Mutations in a minibinder against an archaeal methylated-DNA--[protein]-cysteine S-methyltransferase

The binder covers a patch of helices and adjoining loops where lysines, arginines and acidic side chains lie among nonpolar ones. This surface belongs to an archaeal methylated-DNA--[protein]-cysteine S-methyltransferase, a DNA repair protein. All structures and binding effects here are model predictions, and experiments might show something different.

Target sequence: MSELVYNSPVGPLIISIHNQKVVGIKWETVASPKKGADKFQLDSFADETIKQLDNYFSGKTNSLGIKVQMQGTQFQKNVWKSLMRIPLGETRTYSDIAFEIGRPKAYRAVGSACARNKIPVIIPCHRVVGKNNVTGWSGNPGAKEWLLEHEKKNSFRE

Starting minibinder, 79 residues: DDDEDEFFSVRLPRNIVPILVDALAKKIEEDPDVDPETRRLYVSLYLQLRKRPRKPYYIQLDKEDIEILIKLLEEALKQ

Predicted starting complex, target first:
Amino acid sequence: MSELVYNSPVGPLIISIHNQKVVGIKWETVASPKKGADKFQLDSFADETIKQLDNYFSGKTNSLGIKVQMQGTQFQKNVWKSLMRIPLGETRTYSDIAFEIGRPKAYRAVGSACARNKIPVIIPCHRVVGKNNVTGWSGNPGAKEWLLEHEKKNSFRE
Amino acid sequence: DDDEDEFFSVRLPRNIVPILVDALAKKIEEDPDVDPETRRLYVSLYLQLRKRPRKPYYIQLDKEDIEILIKLLEEALKQ
């Protein structure tokens, strides 16, 4: 398993990679991890991941085609797969997701699954909204708002 | 394990979207034996596409979803 640090407009992201898949993203809240991860960032998957994030954050693309490894219960995976289908610049409610996965009463559990998303940004839990913008969000509150605004501005590109 | 986690950006041309929406609505209504995963895809696509974007629509789908989508489009275009 390797880590890379991606400097994004919403702060440094610690991206964990295993077997050519992203397995986690965390916001760095303090001094960056040791540079030991640099000697594991020589493969083409890490380079492609960086390239796609550069395109996303610069507004050059409206999608991310990065391989992920979803680890969780089958319910969580159903939720996270549904999130992947939400287009950039659009949002859904928790009830929308619950309906889509065949569990229309489970909107609170959908919120919990969104909050437990280990790969924010790529699995777009920020695109699910409710009465409180921070409900069902695993990152810092300012990042969710920034990502939504960023996508809104760039959804007019073609 | 490897293929199930890979998502692809799929471009849906504007003229295909209405055809697909009609086909999806029919499948959702007439679906006695469709497996749960395929039904989730149909519902997901229907909810996203019924607003019919004014420009090409991009959606992220895994390999299995793409195969299902191609089959659905082939059926819809045959009449």
């Amino acid at each position: 398993m390797s880590e890379l640090v991606y400097n994004s407009p919403v702060g440094p992201l610690i991206i964990s990679i295993h077997n050519q898949k992203v397995v986690g993203i965390k916001w760095e809240t303090v001094a960056s991890p040791k540079k030991g991860a640099d000697k594991f960032q020589l493969d083409s998957f890490a380079d492609e991941t960086i390239k796609q994030l550069d395109n996303y954050f610069s507004g050059k693309t409206n999608s991310l085609g990065i391989k992920v490894q979803m680890q969780g219960t089958q319910f969580q995976k159903n939720v996270w797969k549904s999130l992947m289908r939400i287009p950039l610049g659009e949002t859904r409610t928790y009830s929308d997701i619950a309906f889509e996965i065949g569990r229309p009463k489970a909107y609170r559990a959908v919120g919990s699954a969104c909050a437990r998303n280990k790969i924010p940004v790529i699995i777009p839990c920020h695109r699910v909204v409710g009465k409180n913008n921070v409900t069902g969000w695993s990152g810092n509150p300012g990042a969710k708002e920034w990502l939504l605004e960023h996508e809104k501005k760039n959804s007019f590109r073609e | 394990d490897d293929d199930e986690d890979e998502f692809f950006s799929v471009r849906l041309p504007r003229n295909i979207v209405p055809i697909l929406v009609d086909a999806l609505a029919k499948k959702i209504e007439e679906d006695p034996d469709v497996d749960p995963e395929t039904r989730r895809l149909y519902v997901s696509l229907y909810l996203q596409l019924r607003k019919r974007p004014r420009k090409p629509y991009y959606i992220q789908l895994d390999k299995e979803d793409i195969e299902i989508l191609i089959k659905l489009l082939e059926e819809a275009l045959k009449q």

Each variant is made from the best design so far, called the parent, and compared with it. Mutations are always in the binder, and target residues are identified as such.

The D65E variant is predicted to bind the target worse. In the parent, D65 in helix 3 forms a salt bridge with target R85. Glutamate keeps the charge and adds a methylene, yet the model can no longer place the binder reliably, which suggests that side-chain length matters here. D65 stays.

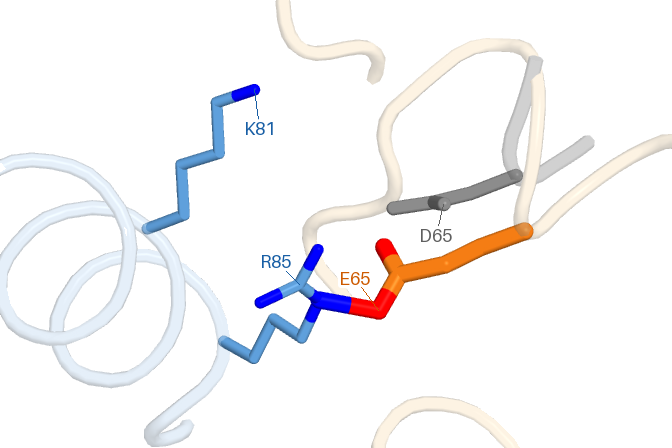
D65E beside target K81 and R85, with the old side chain in gray, the new one in orange and target residues in blue. Here and below, any dashes link polar atoms that lie close in one sampled model; the text counts only contacts that most of the models share.

The model suggests that D3G leaves affinity about where it was. Position 3 lies in the binder's N-terminal loop, and neither aspartate nor glycine holds a lasting contact with the target, so there appears to be little to lose. The mutation is not kept.

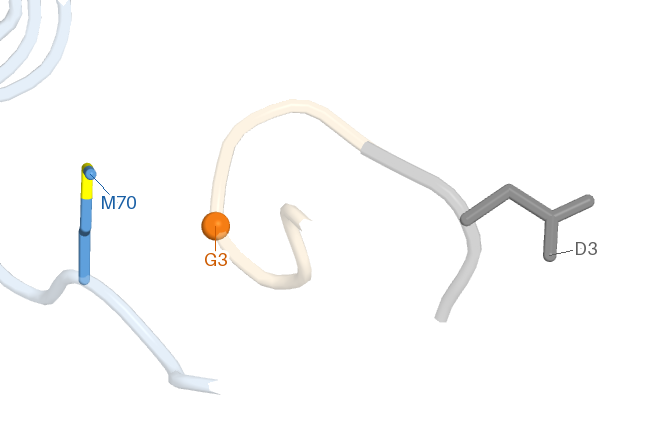
D3G near target M70, with the old binder laid onto the new pose.

The I59N variant is likely, by the model's estimate, to bind less avidly than the parent. I59 in strand 2 only grazes target R85, and that contact hardly explains why the variant has no dependable bound position. A polar side chain may disturb the strand's packing within the binder. I59 stays.

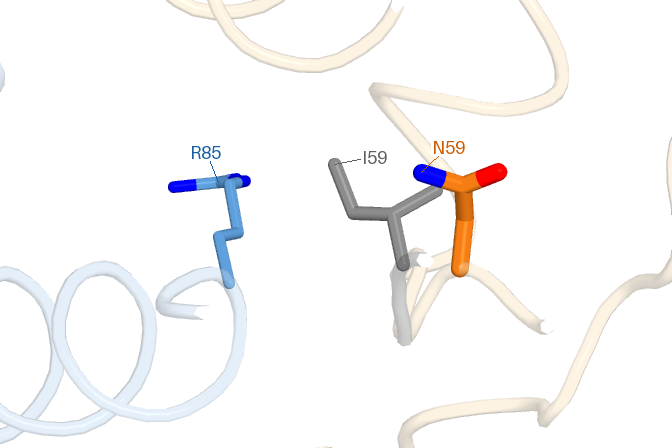
I59N near target R85.

The Y57F variant is predicted to bind about as well as the parent. Y57 in strand 2 rests against target P87 and E90 and hydrogen-bonds to the latter. Phenylalanine, lacking the hydroxyl, keeps only the proline contact, and binder D5 also loses its backbone hydrogen bond with target V68. The hydroxyl seems dispensable in this setting, but the parent is retained.

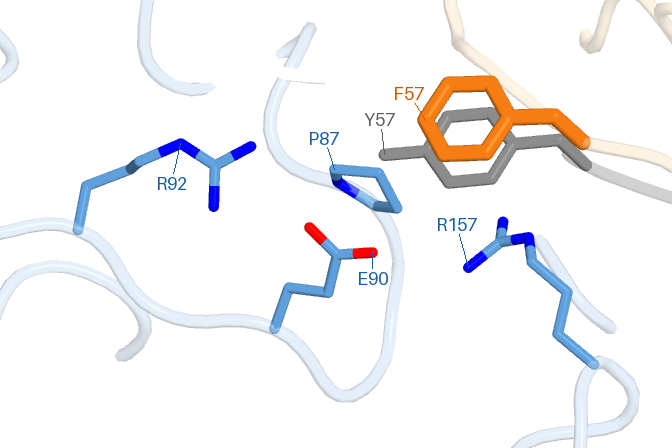
Y57F among target P87, E90, R92 and R157.

The model suggests that S9E raises affinity. S9 in strand 1 just brushes target S63, whereas the longer glutamate lies against both N62 and S63 in that target loop. The extra reach plausibly helps, although binder V43 loses contact with target E100. S9E is carried forward.

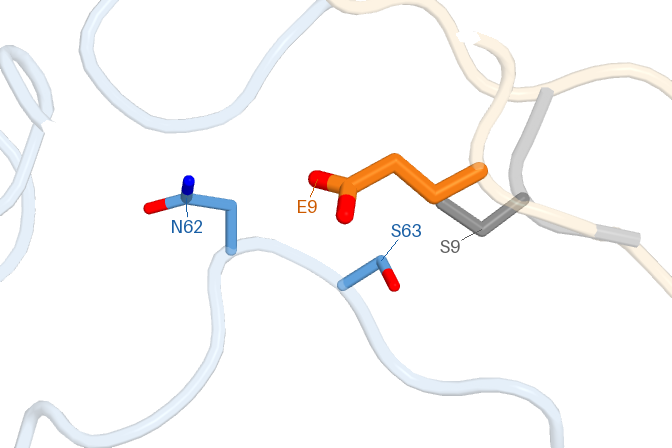
S9E beside target N62 and S63.

The S44D variant is expected to bind far less avidly than the parent. S44 in helix 2 sits against target E100 and hydrogen-bonds to it. With aspartate, no convincing complex emerges. A likely reason is that a small hydrogen-bond donor has given way to a negative charge facing another carboxylate. S44 stays.

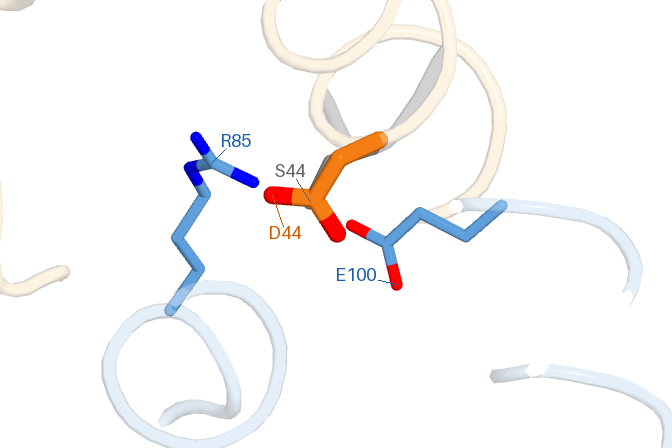
S44D with target R85 and E100.

The S44N+Y57H variant is predicted to bind much worse. The parent's S44 and Y57 hydrogen-bond to target E100 and E90, respectively, but the variant's placement is too uncertain to show what replaces those bonds. Asparagine may fit poorly in the space serine occupies, or histidine may fall short of tyrosine's reach. Their effects cannot be separated, and both are dropped.

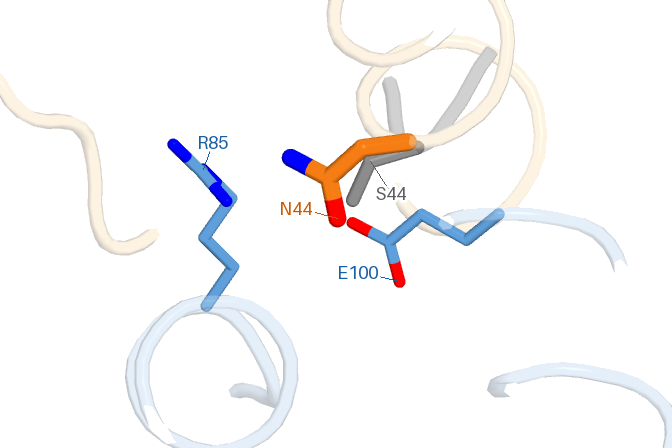
S44N with target R85 and E100.

The model suggests that D5V leaves affinity far higher than before. In the parent, D5 of the N-terminal loop touches target V68 and M70. Valine keeps the methionine contact and makes a backbone-to-backbone hydrogen bond with target V68. Nearby, binder D3 gains a backbone bond with target M70, and binder E4 and F7 meet target K67 and R85, respectively, though binder E6 loses its salt bridge with that lysine. A nonpolar, beta-branched residue probably suits this greasy spot and favors an extended backbone. D5V joins the parent.

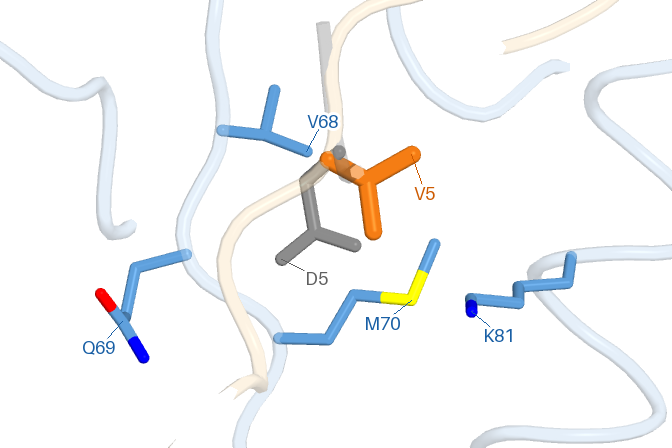
D5V among target V68, Q69, M70 and K81.

The R40L variant is expected to bind less avidly than the parent. R40 in helix 2 lies against target N78 and I101 and hydrogen-bonds to the asparagine. Leucine touches both but cannot make that bond. Along the same helix, E37 loses a salt bridge with target R85, and binder V43 and S44 lose packing against target F99 and E100. Nonpolar contact alone seems insufficient, and R40 stays.

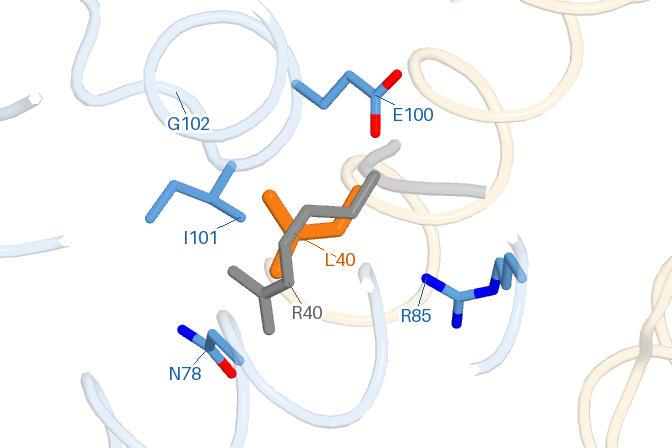
R40L with target N78, R85, E100 and I101.

The D65E variant, now made on the S9E+D5V parent, is predicted to bind much worse. Aspartate still pairs with target R85, and glutamate again leaves the model without a trustworthy arrangement of the two proteins. The improvements near the N-terminus apparently do not compensate, so D65 is retained.

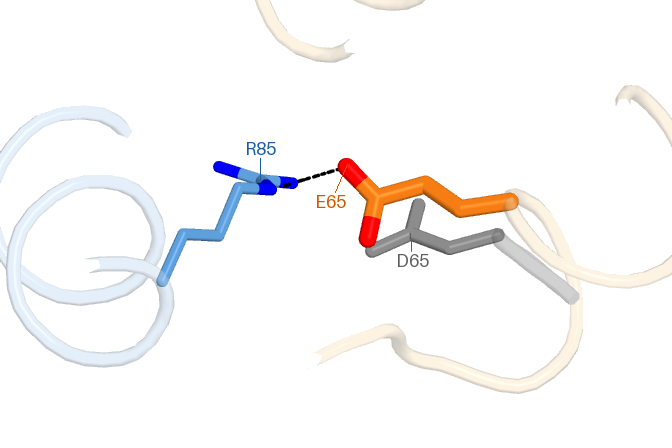
D65E beside target R85.

The model suggests that E6Q increases affinity. E6 in the N-terminal loop leans on target K67 but no longer forms a salt bridge with it. Glutamine preserves the contact and adds a hydrogen bond to the backbone of target G65, while binder V5 reaches target M84. An amide can donate a hydrogen bond where a carboxylate cannot, which may explain the gain. E6Q is kept.

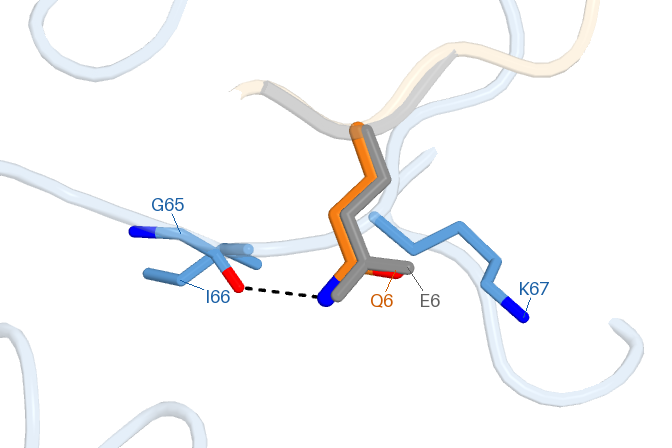
E6Q beside target G65, I66 and K67.

The F7M+V43A variant is expected to bind more avidly than the parent. In the N-terminal loop, F7 touches target K81, M84 and R85, and the flexible methionine keeps the latter two. In helix 2, alanine meets target F99 and E100 just as valine does. Binder V5 gains contact with target K81 as binder E37 stops packing there, binder Y57 settles against target E90, and binder L47 shifts from target F99 to D96. Slimmer side chains may let the surfaces fit together better, but neither mutation can be credited alone. Both are carried forward.

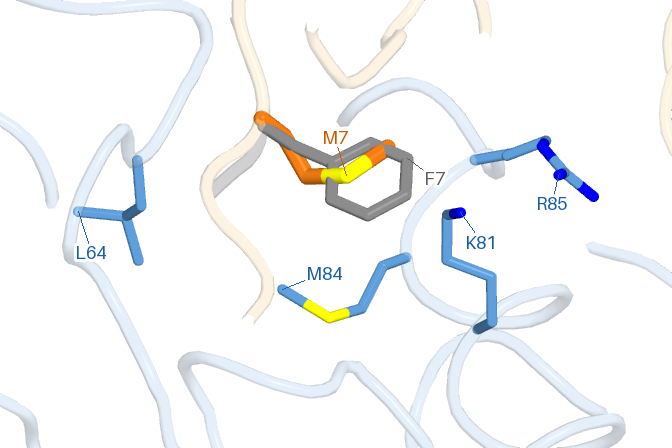
F7M among target L64, K81, M84 and R85.

The D3G variant of this newer parent is predicted to bind about as well. D3 now has a backbone hydrogen bond with target M70 and a salt bridge with target K77. Glycine keeps the backbone bond and gives up the bridge, while binder L47 regains target F99. The charge pair seems to add little, perhaps because water competes for it. The parent is unchanged.

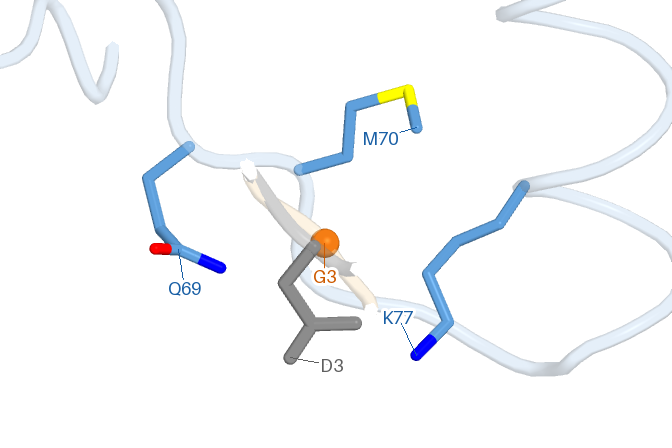
D3G near target Q69, M70 and K77.

The model suggests that L24F+D65E leaves affinity far lower than before. Position 24 in helix 1 makes no persistent target contact with either side chain, and E65 bridges to target K81 and R85 just as D65 does. Elsewhere, binder R40 lets go of target N78 and binder Q48 loses its hydrogen bond to the backbone of target R85, although binder R52 gains a salt bridge with target E90. The longer acid may shift the binder, in keeping with the earlier D65E results, but a bulkier residue at 24 could also strain the fold. Neither is kept.

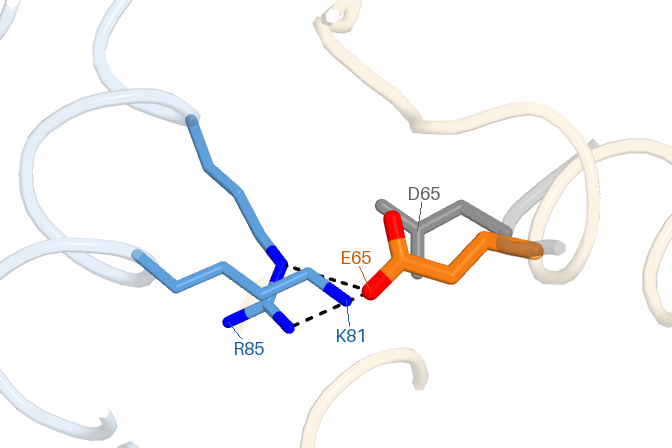
D65E with target K81 and R85.

The L41Q variant is expected to bind far less avidly than the parent. L41 in helix 2 rests on target R85, whereas glutamine finds no stable partner on the target. Binder E37 loses its bridge to that arginine, binder V5 and R40 lose packing contacts, and binder K51 comes close to the like-charged target R92. Leucine probably offers a nonpolar surface for the arginine's long side chain that an amide cannot match. L41 stays.

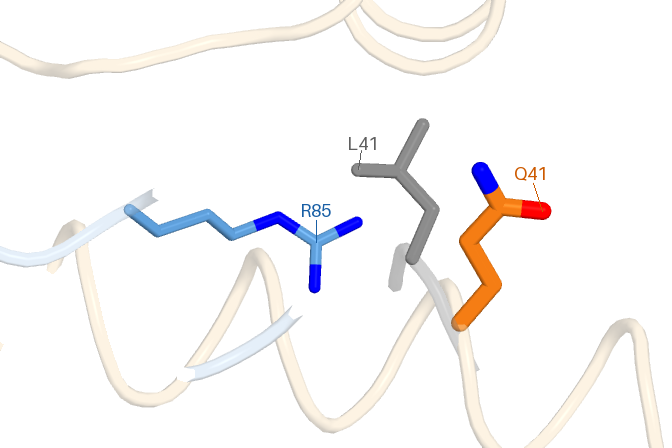
L41Q near target R85, with the old binder laid onto the new pose.

The V5D variant, which restores the starting residue, is predicted to bind much worse. V5 nestles among target M70, K81 and M84, while aspartate touches only target V68. Binder D3 also loses its backbone bond with target M70, and binder D65 its bridge to target K81. Both residues at position 5 make the backbone bond with target V68, so valine's advantage probably lies in nonpolar packing. V5 is retained.

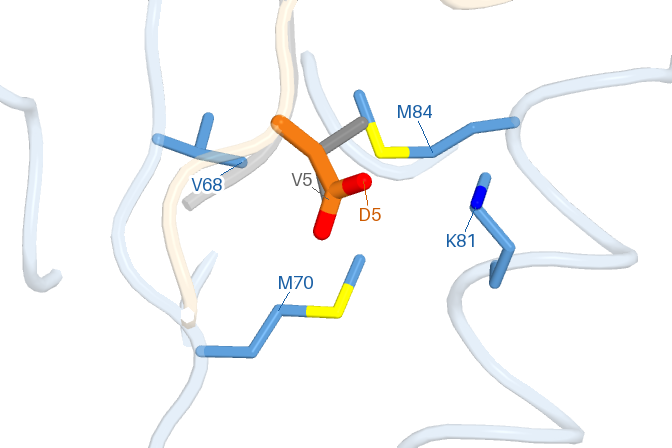
V5D among target V68, M70, K81 and M84.

The model suggests that E4K+S44T lowers affinity. In the N-terminal loop, lysine keeps E4's contact with target K21 and adds target Q69, but forfeits the salt bridge with target K67. In helix 2, threonine still hydrogen-bonds to target E100, yet its packing moves to target R85. Binder R40 leaves target N78 for a position near that same arginine, whose bridge with binder E37 is lost. A positive charge among lysines, an extra methyl at a snug site, or both could be responsible. Neither mutation is kept.

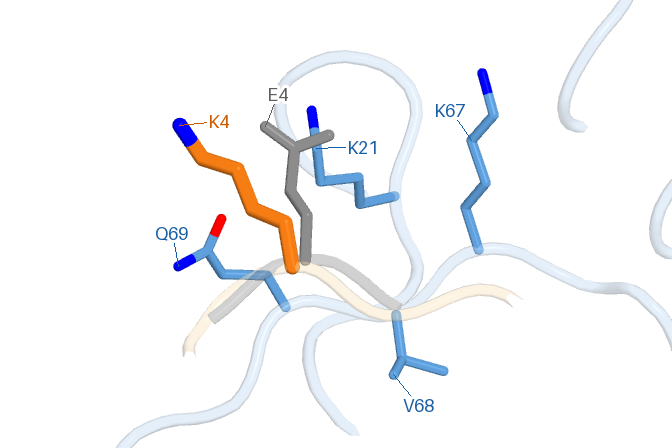
E4K with target K21, K67, V68 and Q69.

The best design overall is D5V+E6Q+F7M+S9E+V43A. It is predicted to bind far better than the starting design, and its interface is modelled with confidence.

Its sequence: DDDEVQMFEVRLPRNIVPILVDALAKKIEEDPDVDPETRRLYASLYLQLRKRPRKPYYIQLDKEDIEILIKLLEEALKQ

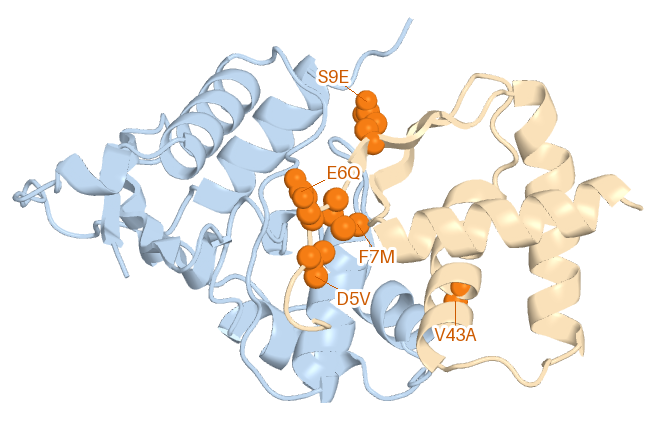
The whole final complex, with the target in pale blue, the binder in pale orange and side chains that differ from the start as orange spheres.

Against this target, the predictions favor an N-terminal loop that pairs its backbone with target V68 and M70. That loop does best with a nonpolar valine at binder position 5 and an amide at 6 that can reach the backbone of target G65. Glutamate is preferred to serine at 9, where it ends up paired with target R157. Methionine at 7 and alanine at 43 are supported only as a pair.

Around target K81 and R85, the predictions favor a short acid at binder position 65 and leucine at 41, with binder E37 and D62 supplying further salt bridges that no variant tests directly. Helix 2 does best with arginine at 40 to hydrogen-bond with target N78 and a small serine at 44 facing target E100. The binder's side chain at 3 and its hydroxyl at 57 appear to matter little. The predictions argue against aspartate at 5 or 44, a longer acid at 65, leucine at 40, and polar amides in place of the nonpolar residues at 41 and 59.